The surface our binder covers is a stretch of beta sheet and the helices beside it, where hydrophobic side chains lie among lysines, arginines and glutamates. It belongs to an archaeal ParE, the toxin of the type II toxin-antitoxin system parDE.

Here is the target sequence: MKVEFGTKALKFLSKLEKDDKERVFKRIKELGEDPFPLNVKKLKYERDVYRIRVGDFRVLYNVIREDEAVLIFRVDKRSRVYRR

And here is our starting design, a helical minibinder of 93 residues: NKEEEREREKSILTLKLILGLYDFIKKPYPDGEVEFNALAAKVRAAIADAPNVTKALAEKYLNEFIDIYEKYQKIKGPKIAARYAYYDNKKEQ

Here is the predicted structure of the unmutated complex.
Amino acid sequence: MKVEFGTKALKFLSKLEKDDKERVFKRIKELGEDPFPLNVKKLKYERDVYRIRVGDFRVLYNVIREDEAVLIFRVDKRSRVYRR
Amino acid sequence: NKEEEREREKSILTLKLILGLYDFIKKPYPDGEVEFNALAAKVRAAIADAPNVTKALAEKYLNEFIDIYEKYQKIKGPKIAARYAYYDNKKEQ
Repeated sequence: MKVEFGTKALKFLSKLEKDDKERVFKRIKELGEDPFPLNVKKLKYERDVYRIRVGDFRVLYNVIREDEAVLIFRVDKRSRVYRR
Repeated sequence: NKEEEREREKSILTLKLILGLYDFIKKPYPDGEVEFNALAAKVRAAIADAPNVTKALAEKYLNEFIDIYEKYQKIKGPKIAARYAYYDNKKEQ
């Protein structure tokens, strides 16, 4: 599947430190080949919205089946994404 | 000094991210190849001149990349652009 990025996700990636940037980007590339890795979590209230964890970060994406695309719409540090 | 050196290193990493993103996303948007390649050439030249890289330069090129990307995403993937706008606004619940 092709991987697409939202602007906020791109800007967040640009601010990451070297090792985190490399790890997060590598995992995002892998989602293009398999959007459903073993550690994926499907979000209950959204159609085809998923979350994976990469170290201290979470990557949120929408699988858009009609376009065969994975849209990375948010990348956050776990404390910023976690609201519970 | 140490602060300037750290900012330059971060800026170089941003420039390298632009090249990595370009290599990754150019396949879906081949019509943008001329614009992306022109930017990539400027980014590579900036990296080769590392001592003169600034935060402002890296941010300028990142914003240019985003502008080119959004242009072709909107033209070639209007449903994807609409989906991003929807999710971009949802974190405020």

Every structure and outcome here is computed rather than measured, with effects judged by comparing predicted interfaces. Each mutant is made from the best design so far, the incumbent, and compared with it.

We begin in the binder's first helix, with tyrosine in place of Leu21, which rests against the target's Phe5, Leu10 and Phe25. This mutant is predicted to bind far worse. It has no reliable placement on the target, so we can only infer that the hydrophobic patch lacks room for a ring with a polar tip.

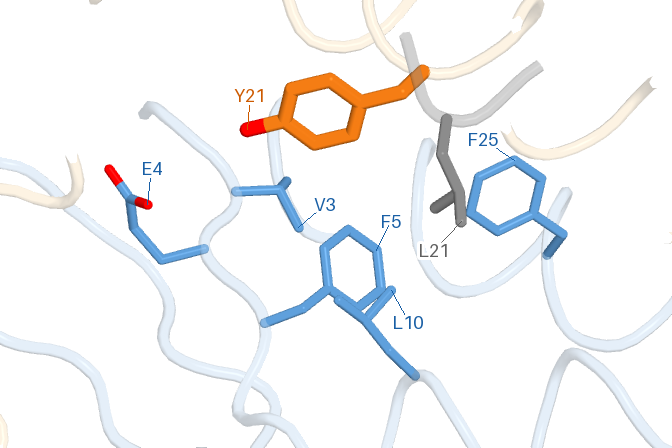
Tyrosine (orange) in place of Leu21 (gray), with target residues including Phe5, Leu10 and Phe25 in blue. These views use one predicted model apiece and draw its polar contacts as dashes; the text goes by what most predictions agree on, which may be fewer bonds.

Next come phenylalanine in place of Tyr69 and valine in place of Ile80. Tyr69, in the third helix, hydrogen-bonds to the target's Glu4 and Phe5 backbone and touches its Phe5 and Leu10; Ile80, in the fourth, meets the target's Glu4 and Asp67. The modelled interface deteriorates sharply, leaving no trustworthy pose. Losing the bonding hydroxyl is a plausible cause, but we cannot separate the two swaps.

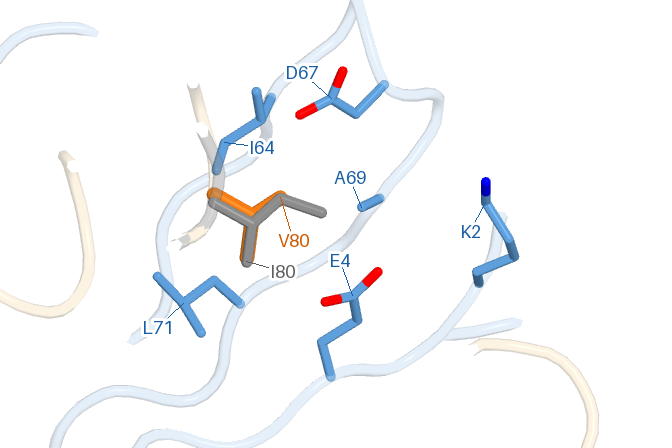
Valine in place of Ile80, near the target's Glu4, Asp67 and Leu71.

Now take leucine in place of Arg83. This fourth-helix arginine pairs with the target's Glu66, hydrogen-bonds to its Asn62 and leans on its Ile64, although the target's Arg47 puts a like charge nearby. Predicted binding is much worse. Leucine keeps only the Ile64 contact, which suggests that the polar links outweigh any repulsion.

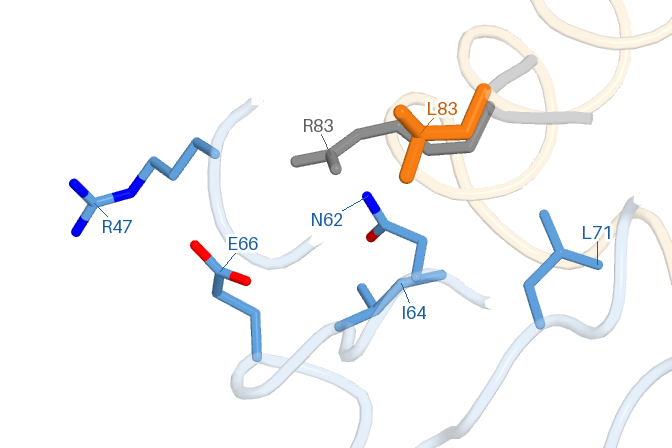
Leucine in place of Arg83, with the target's Arg47, Asn62, Ile64 and Glu66.

Back in the first helix, we have glutamine in place of Leu17, which lies against the target's Leu13, Ser14 and Lys21. The mutant is predicted to bind far worse, and its position becomes uncertain. Burying an amide probably costs more than this largely nonpolar contact can repay.

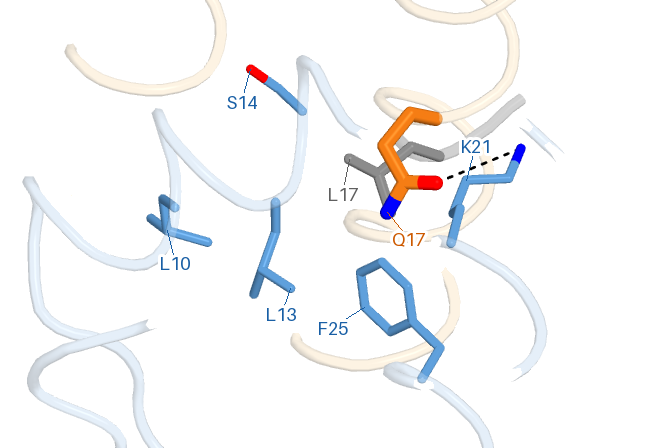
Glutamine in place of Leu17, facing the target's Leu13, Ser14 and Lys21.

What about threonine in place of that same Leu17, together with aspartate in place of Lys91, a tail residue that grazes the target's Arg74? The modelled interface deteriorates. Threonine touches the target's Ser14 and Phe25 and hydrogen-bonds to its Lys21, but misses its Leu13, while the aspartate finds no lasting partner. A preference for leucine at 17 would fit, though either swap could contribute.

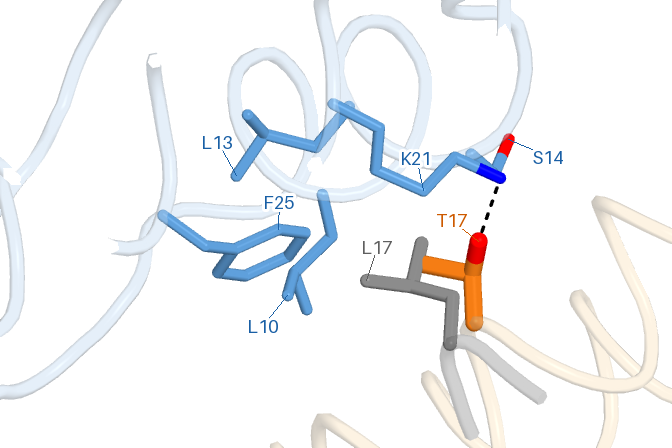
Threonine in place of Leu17, with the target's Leu13, Ser14, Lys21 and Phe25.

Consider histidine in place of Tyr69, the residue bonded to the target's Glu4 and Phe5 backbone. This one is predicted to bind much worse, with no dependable pose. The shorter ring presumably cannot reach those partners while also covering the target's Leu10.

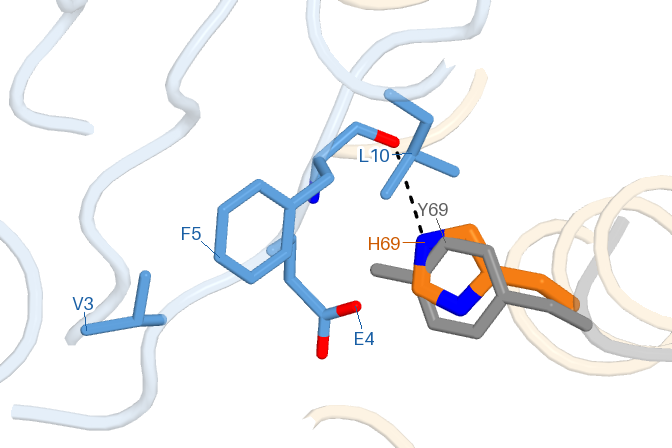
Histidine in place of Tyr69, beside the target's Glu4, Phe5 and Leu10.

The next mutant has isoleucine in place of Thr14 and phenylalanine in place of Glu92. The first-helix threonine hydrogen-bonds to the target's Ser14 backbone; the glutamate, in the tail, has no steady contact. The modelled interface improves, and both swaps enter the incumbent. Ile14 trades the bond for packing. Phe92 settles among the target's Leu43, Glu46, Leu60 and Phe73, and the nearby binder backbone gains hydrogen bonds to the target's Arg58 and Arg74. The ring seems to anchor a loose tail, although this pair alone cannot assign the credit.

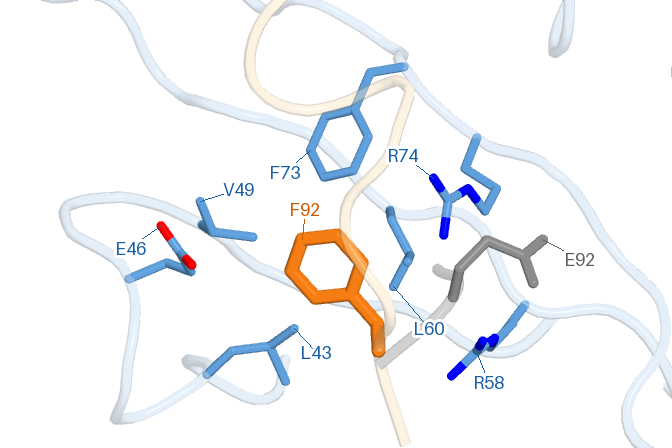
Phenylalanine in place of Glu92, the old binder overlaid on the new pose, with the target's Leu43, Arg58, Leu60 and Phe73.

On that background come glutamine in place of Ile14 and aspartate in place of Leu62. The isoleucine rests on the target's Ser14, which the third-helix leucine only brushes. The pair is predicted to bind worse. Asp62 reaches that serine, Gln14 hardly does, and the binder's Leu17 and Leu21 lose some contacts. Added polarity may unsettle the edge of the hydrophobic patch.

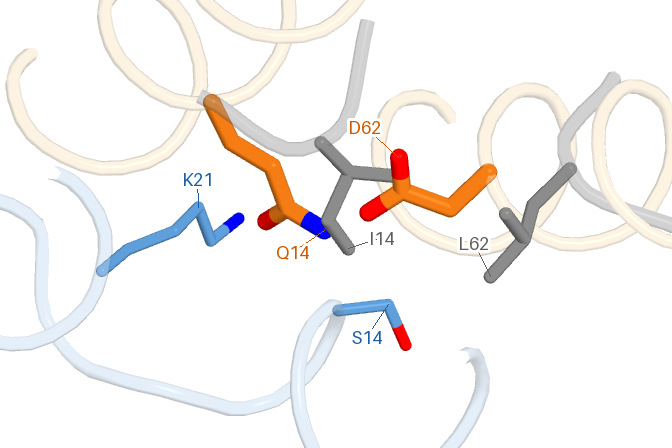
Glutamine in place of Ile14 and aspartate in place of Leu62, near the target's Ser14 and Lys21.

We turn to glutamate in place of Ile80, which currently sits against the target's Glu4 and Leu71. The modelled interface deteriorates severely, and no convincing arrangement emerges. Repulsion is a likely reason, since the target's Glu4 and Asp67 already make this neighbourhood acidic.

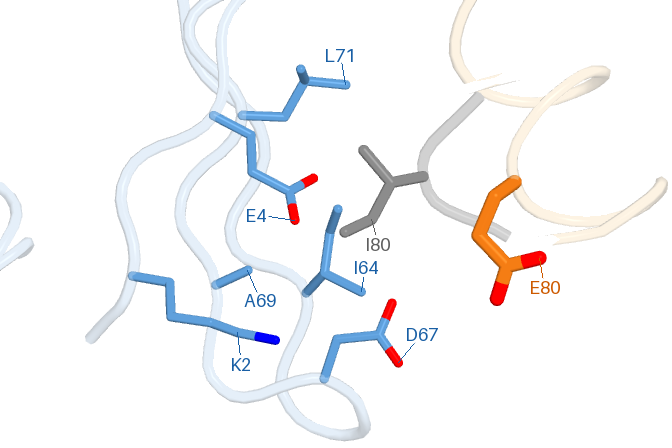
Glutamate in place of Ile80, among the target's Glu4, Asp67 and Leu71.

One helical turn along, we have leucine in place of Tyr84. The tyrosine covers the target's Gly6, Thr7, Leu71 and Phe73 and hydrogen-bonds to its backbone at Thr7 and Lys8. Predicted binding is far worse. Without a reliable pose, the contacts cannot tell us why.

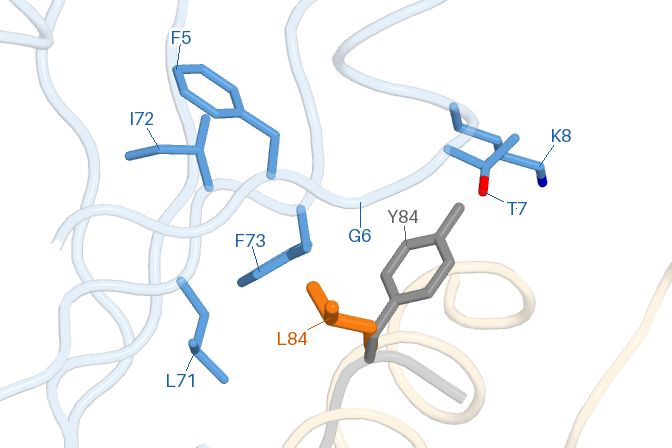
Leucine in place of Tyr84, with the target's Gly6, Thr7, Leu71 and Phe73.

Another mutant combines asparagine in place of Tyr84 with histidine in place of Leu62, that marginal neighbour of the target's Ser14. It is predicted to bind about as well, so the incumbent stays. Asn84 holds on to the target's Gly6 and Thr7 backbone, while His62 meets the target's Ser14 and bonds to its Leu10 backbone. A gain at one site may offset a loss at the other.

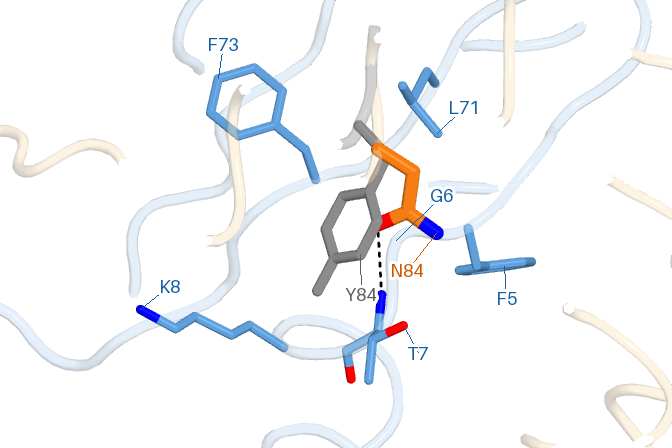
Asparagine in place of Tyr84, near the target's Gly6, Thr7 and Lys8.

Now for a single swap, phenylalanine in place of Leu62, where the leucine scarcely reaches the target. The modelled interface improves, and Phe62 is carried forward. The ring lies on the target's Leu10 and Ser14 with other contacts unchanged, so it probably fills space that leucine leaves open.

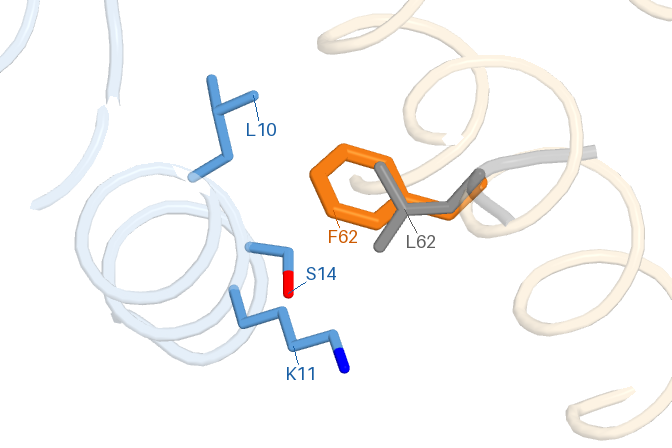
Phenylalanine in place of Leu62, beside the target's Leu10, Lys11 and Ser14.

Then comes aspartate in place of Tyr84, whose ring still spans the target's Gly6, Thr7, Leu71 and Phe73. The mutant is predicted to bind much worse. Aspartate only skims the target's Lys8, Phe73 and Arg74, and neighbouring fourth-helix contacts rearrange. A short, charged group appears ill suited to this hydrophobic part of the sheet.

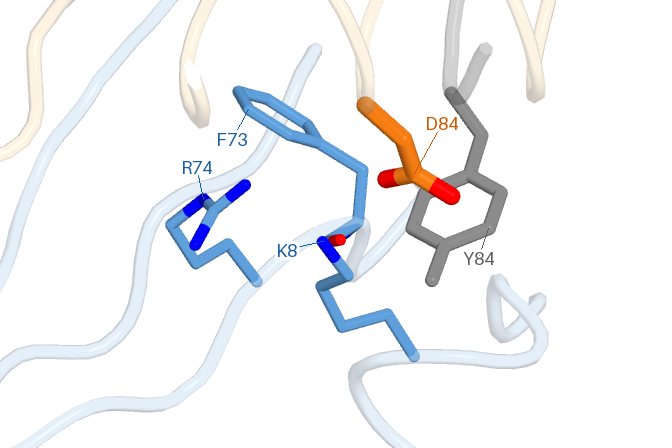
Aspartate in place of Tyr84, the old binder overlaid on the new pose, with the target's Lys8, Phe73 and Arg74.

Out at the rim, we have tyrosine in place of Lys10, a first-helix residue in glancing contact with the target's Glu17. The modelled interface holds level, and the lysine stays. Tyrosine bonds to the target's Ser14 backbone and rests on its Lys15, but such peripheral contacts may be worth little.

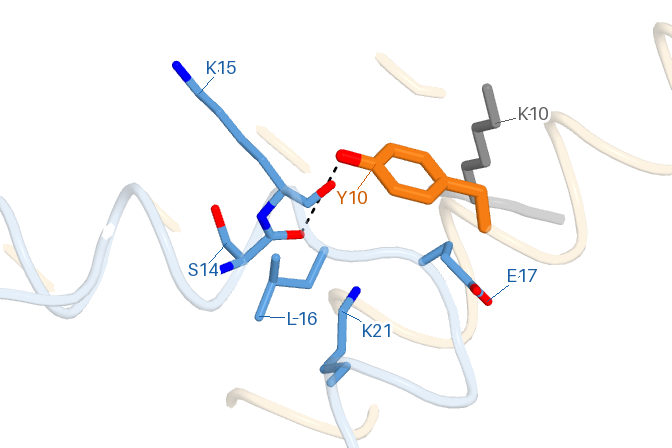
Tyrosine in place of Lys10, near the target's Ser14, Lys15 and Glu17.

Take next histidine in place of Ile80, which leans on the target's Glu4, with leucine in place of Tyr84 over the sheet. Predicted binding is worse. Leu84 touches only the target's Leu71. His80 hydrogen-bonds to the target's Glu4, while the binder's Tyr69 and Gln73 lose their bonds to it, so histidine may be competing for an occupied partner.

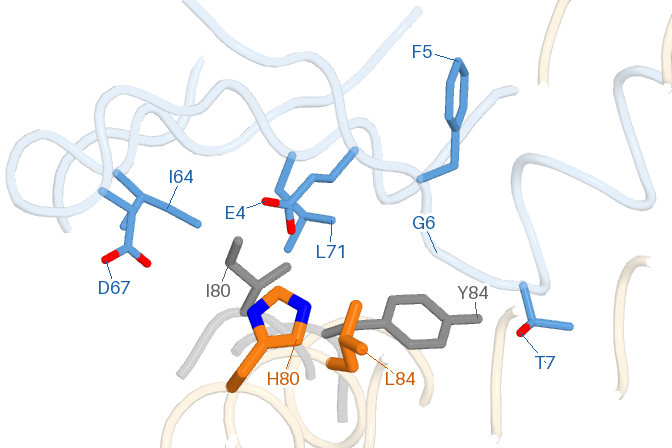
Leucine in place of Tyr84 and histidine in place of Ile80, with the target's Glu4, Gly6 and Leu71.

Here is leucine in place of Tyr84 alone, removing the hydroxyl beside the target's Thr7 and Lys8 backbone. This mutant is predicted to bind better and becomes the incumbent. Leucine fits against the target's Phe5, Gly6, Leu71 and Phe73, and that packing apparently repays the lost bonds. The comparison implicates His80 in the previous result. Recall, too, that this very swap makes the modelled interface deteriorate sharply before Phe62 is present. The contacts do not explain the reversal, but it warns us that a verdict on a swap belongs to its background.

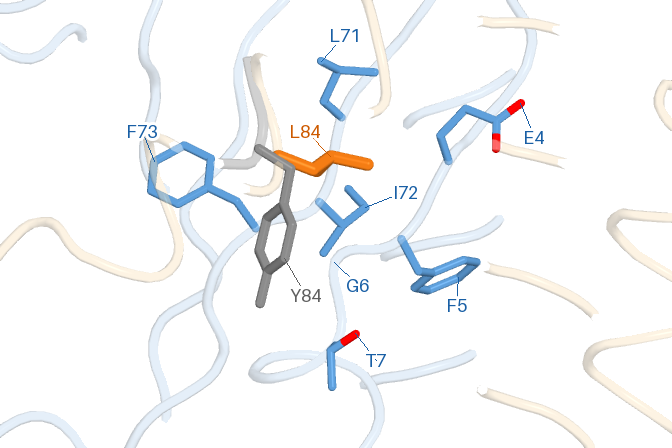
Leucine in place of Tyr84, among the target's Phe5, Gly6, Leu71 and Phe73.

Threonine in place of Ile14 restores the starting residue, where isoleucine now just grazes the target's Ser14 and Lys21. Predicted binding is essentially unchanged, and Ile14 remains. The hydrogen bond to the target's Ser14 backbone returns without evident benefit. Since either residue serves here, Phe92 probably supplies the earlier gain.

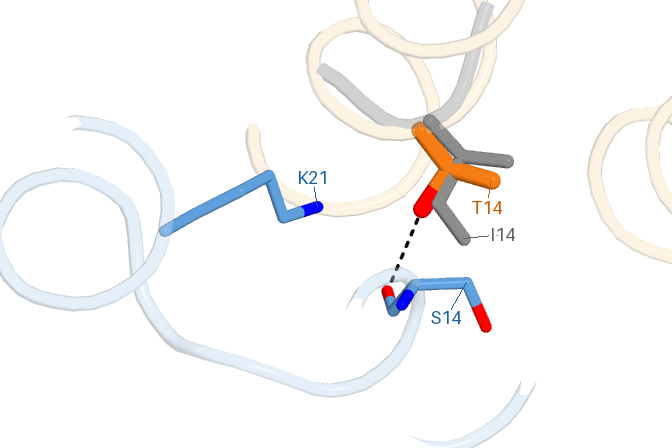
Threonine in place of Ile14, with the target's Ser14 and Lys21.

We move to serine in place of Leu13 and tyrosine in place of Gly77. The first-helix leucine touches the target's Lys18; the glycine, in a loop, has no regular partner. The modelled interface improves, and the incumbent takes both. Ser13 keeps that contact and hydrogen-bonds to the target's Lys21, while Tyr77 lies against the target's Lys2. Lysine offers both a charged tip for a hydroxyl and a carbon chain for a ring, so either swap could be responsible.

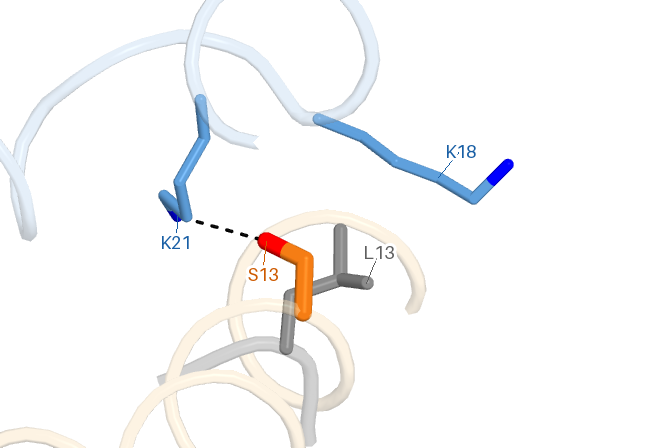
Serine in place of Leu13, near the target's Lys18 and Lys21.

Now consider isoleucine in place of Phe62, which covers the target's Leu10 and Ser14, and phenylalanine in place of Tyr77, on the target's Lys2. The mutant is predicted to bind about the same, and neither swap is kept. Phe77 retains the lysine contact, Ile62 keeps only the serine, and the binder's Glu70 loses its bond to the target's Thr7. The contacts leave it unclear why these losses cost so little.

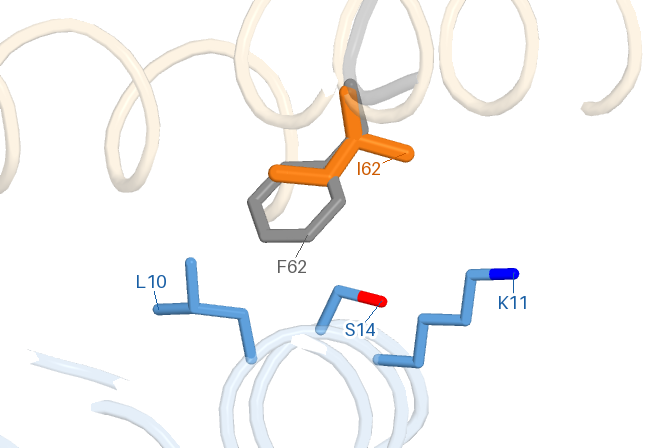
Isoleucine in place of Phe62, beside the target's Leu10, Lys11 and Ser14.

The best design overall therefore carries Ser13, Ile14, Phe62, Tyr77, Leu84 and Phe92. Its interface is modelled with confidence, and it is predicted to bind far better than the start.

Here is its sequence: NKEEEREREKSISILKLILGLYDFIKKPYPDGEVEFNALAAKVRAAIADAPNVTKALAEKYFNEFIDIYEKYQKIKYPKIAARLAYYDNKKFQ

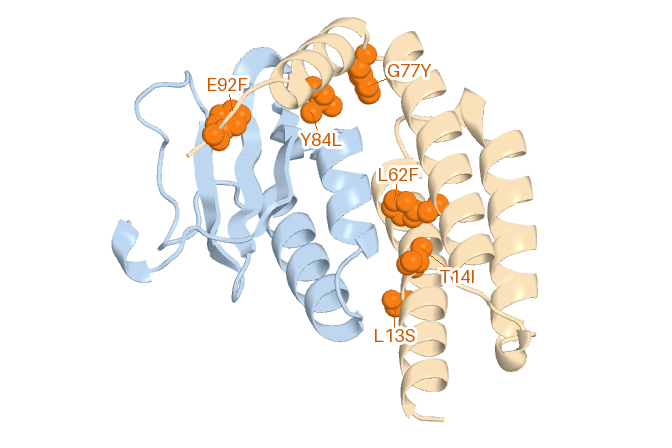
The whole final complex, target pale blue and binder pale orange, with side chains that differ from the start as orange spheres.

So what does this ParE want from a binder? The predictions favor leucines at binder positions 17 and 21, over the patch around the target's Phe5, Leu10, Leu13 and Phe25. They favor tyrosine at 69, bonded to the target's Glu4 and adjoining backbone, with isoleucine at 80 and arginine at 83. They reward a hydrophobic ring at 62 and, probably, one at 92 that fastens the tail near the target's Leu43, Leu60 and Phe73. At 84 they prefer leucine, though only once Phe62 is present. At the rim, serine at 13 and tyrosine at 77 are favored as a pair, while positions 10 and 14 show some latitude.

What the predictions discourage is a negative charge at 80 or 84, a polar side chain at 17, a bulky polar ring at 21, and swaps that disturb the hydrogen bonds around the target's Glu4.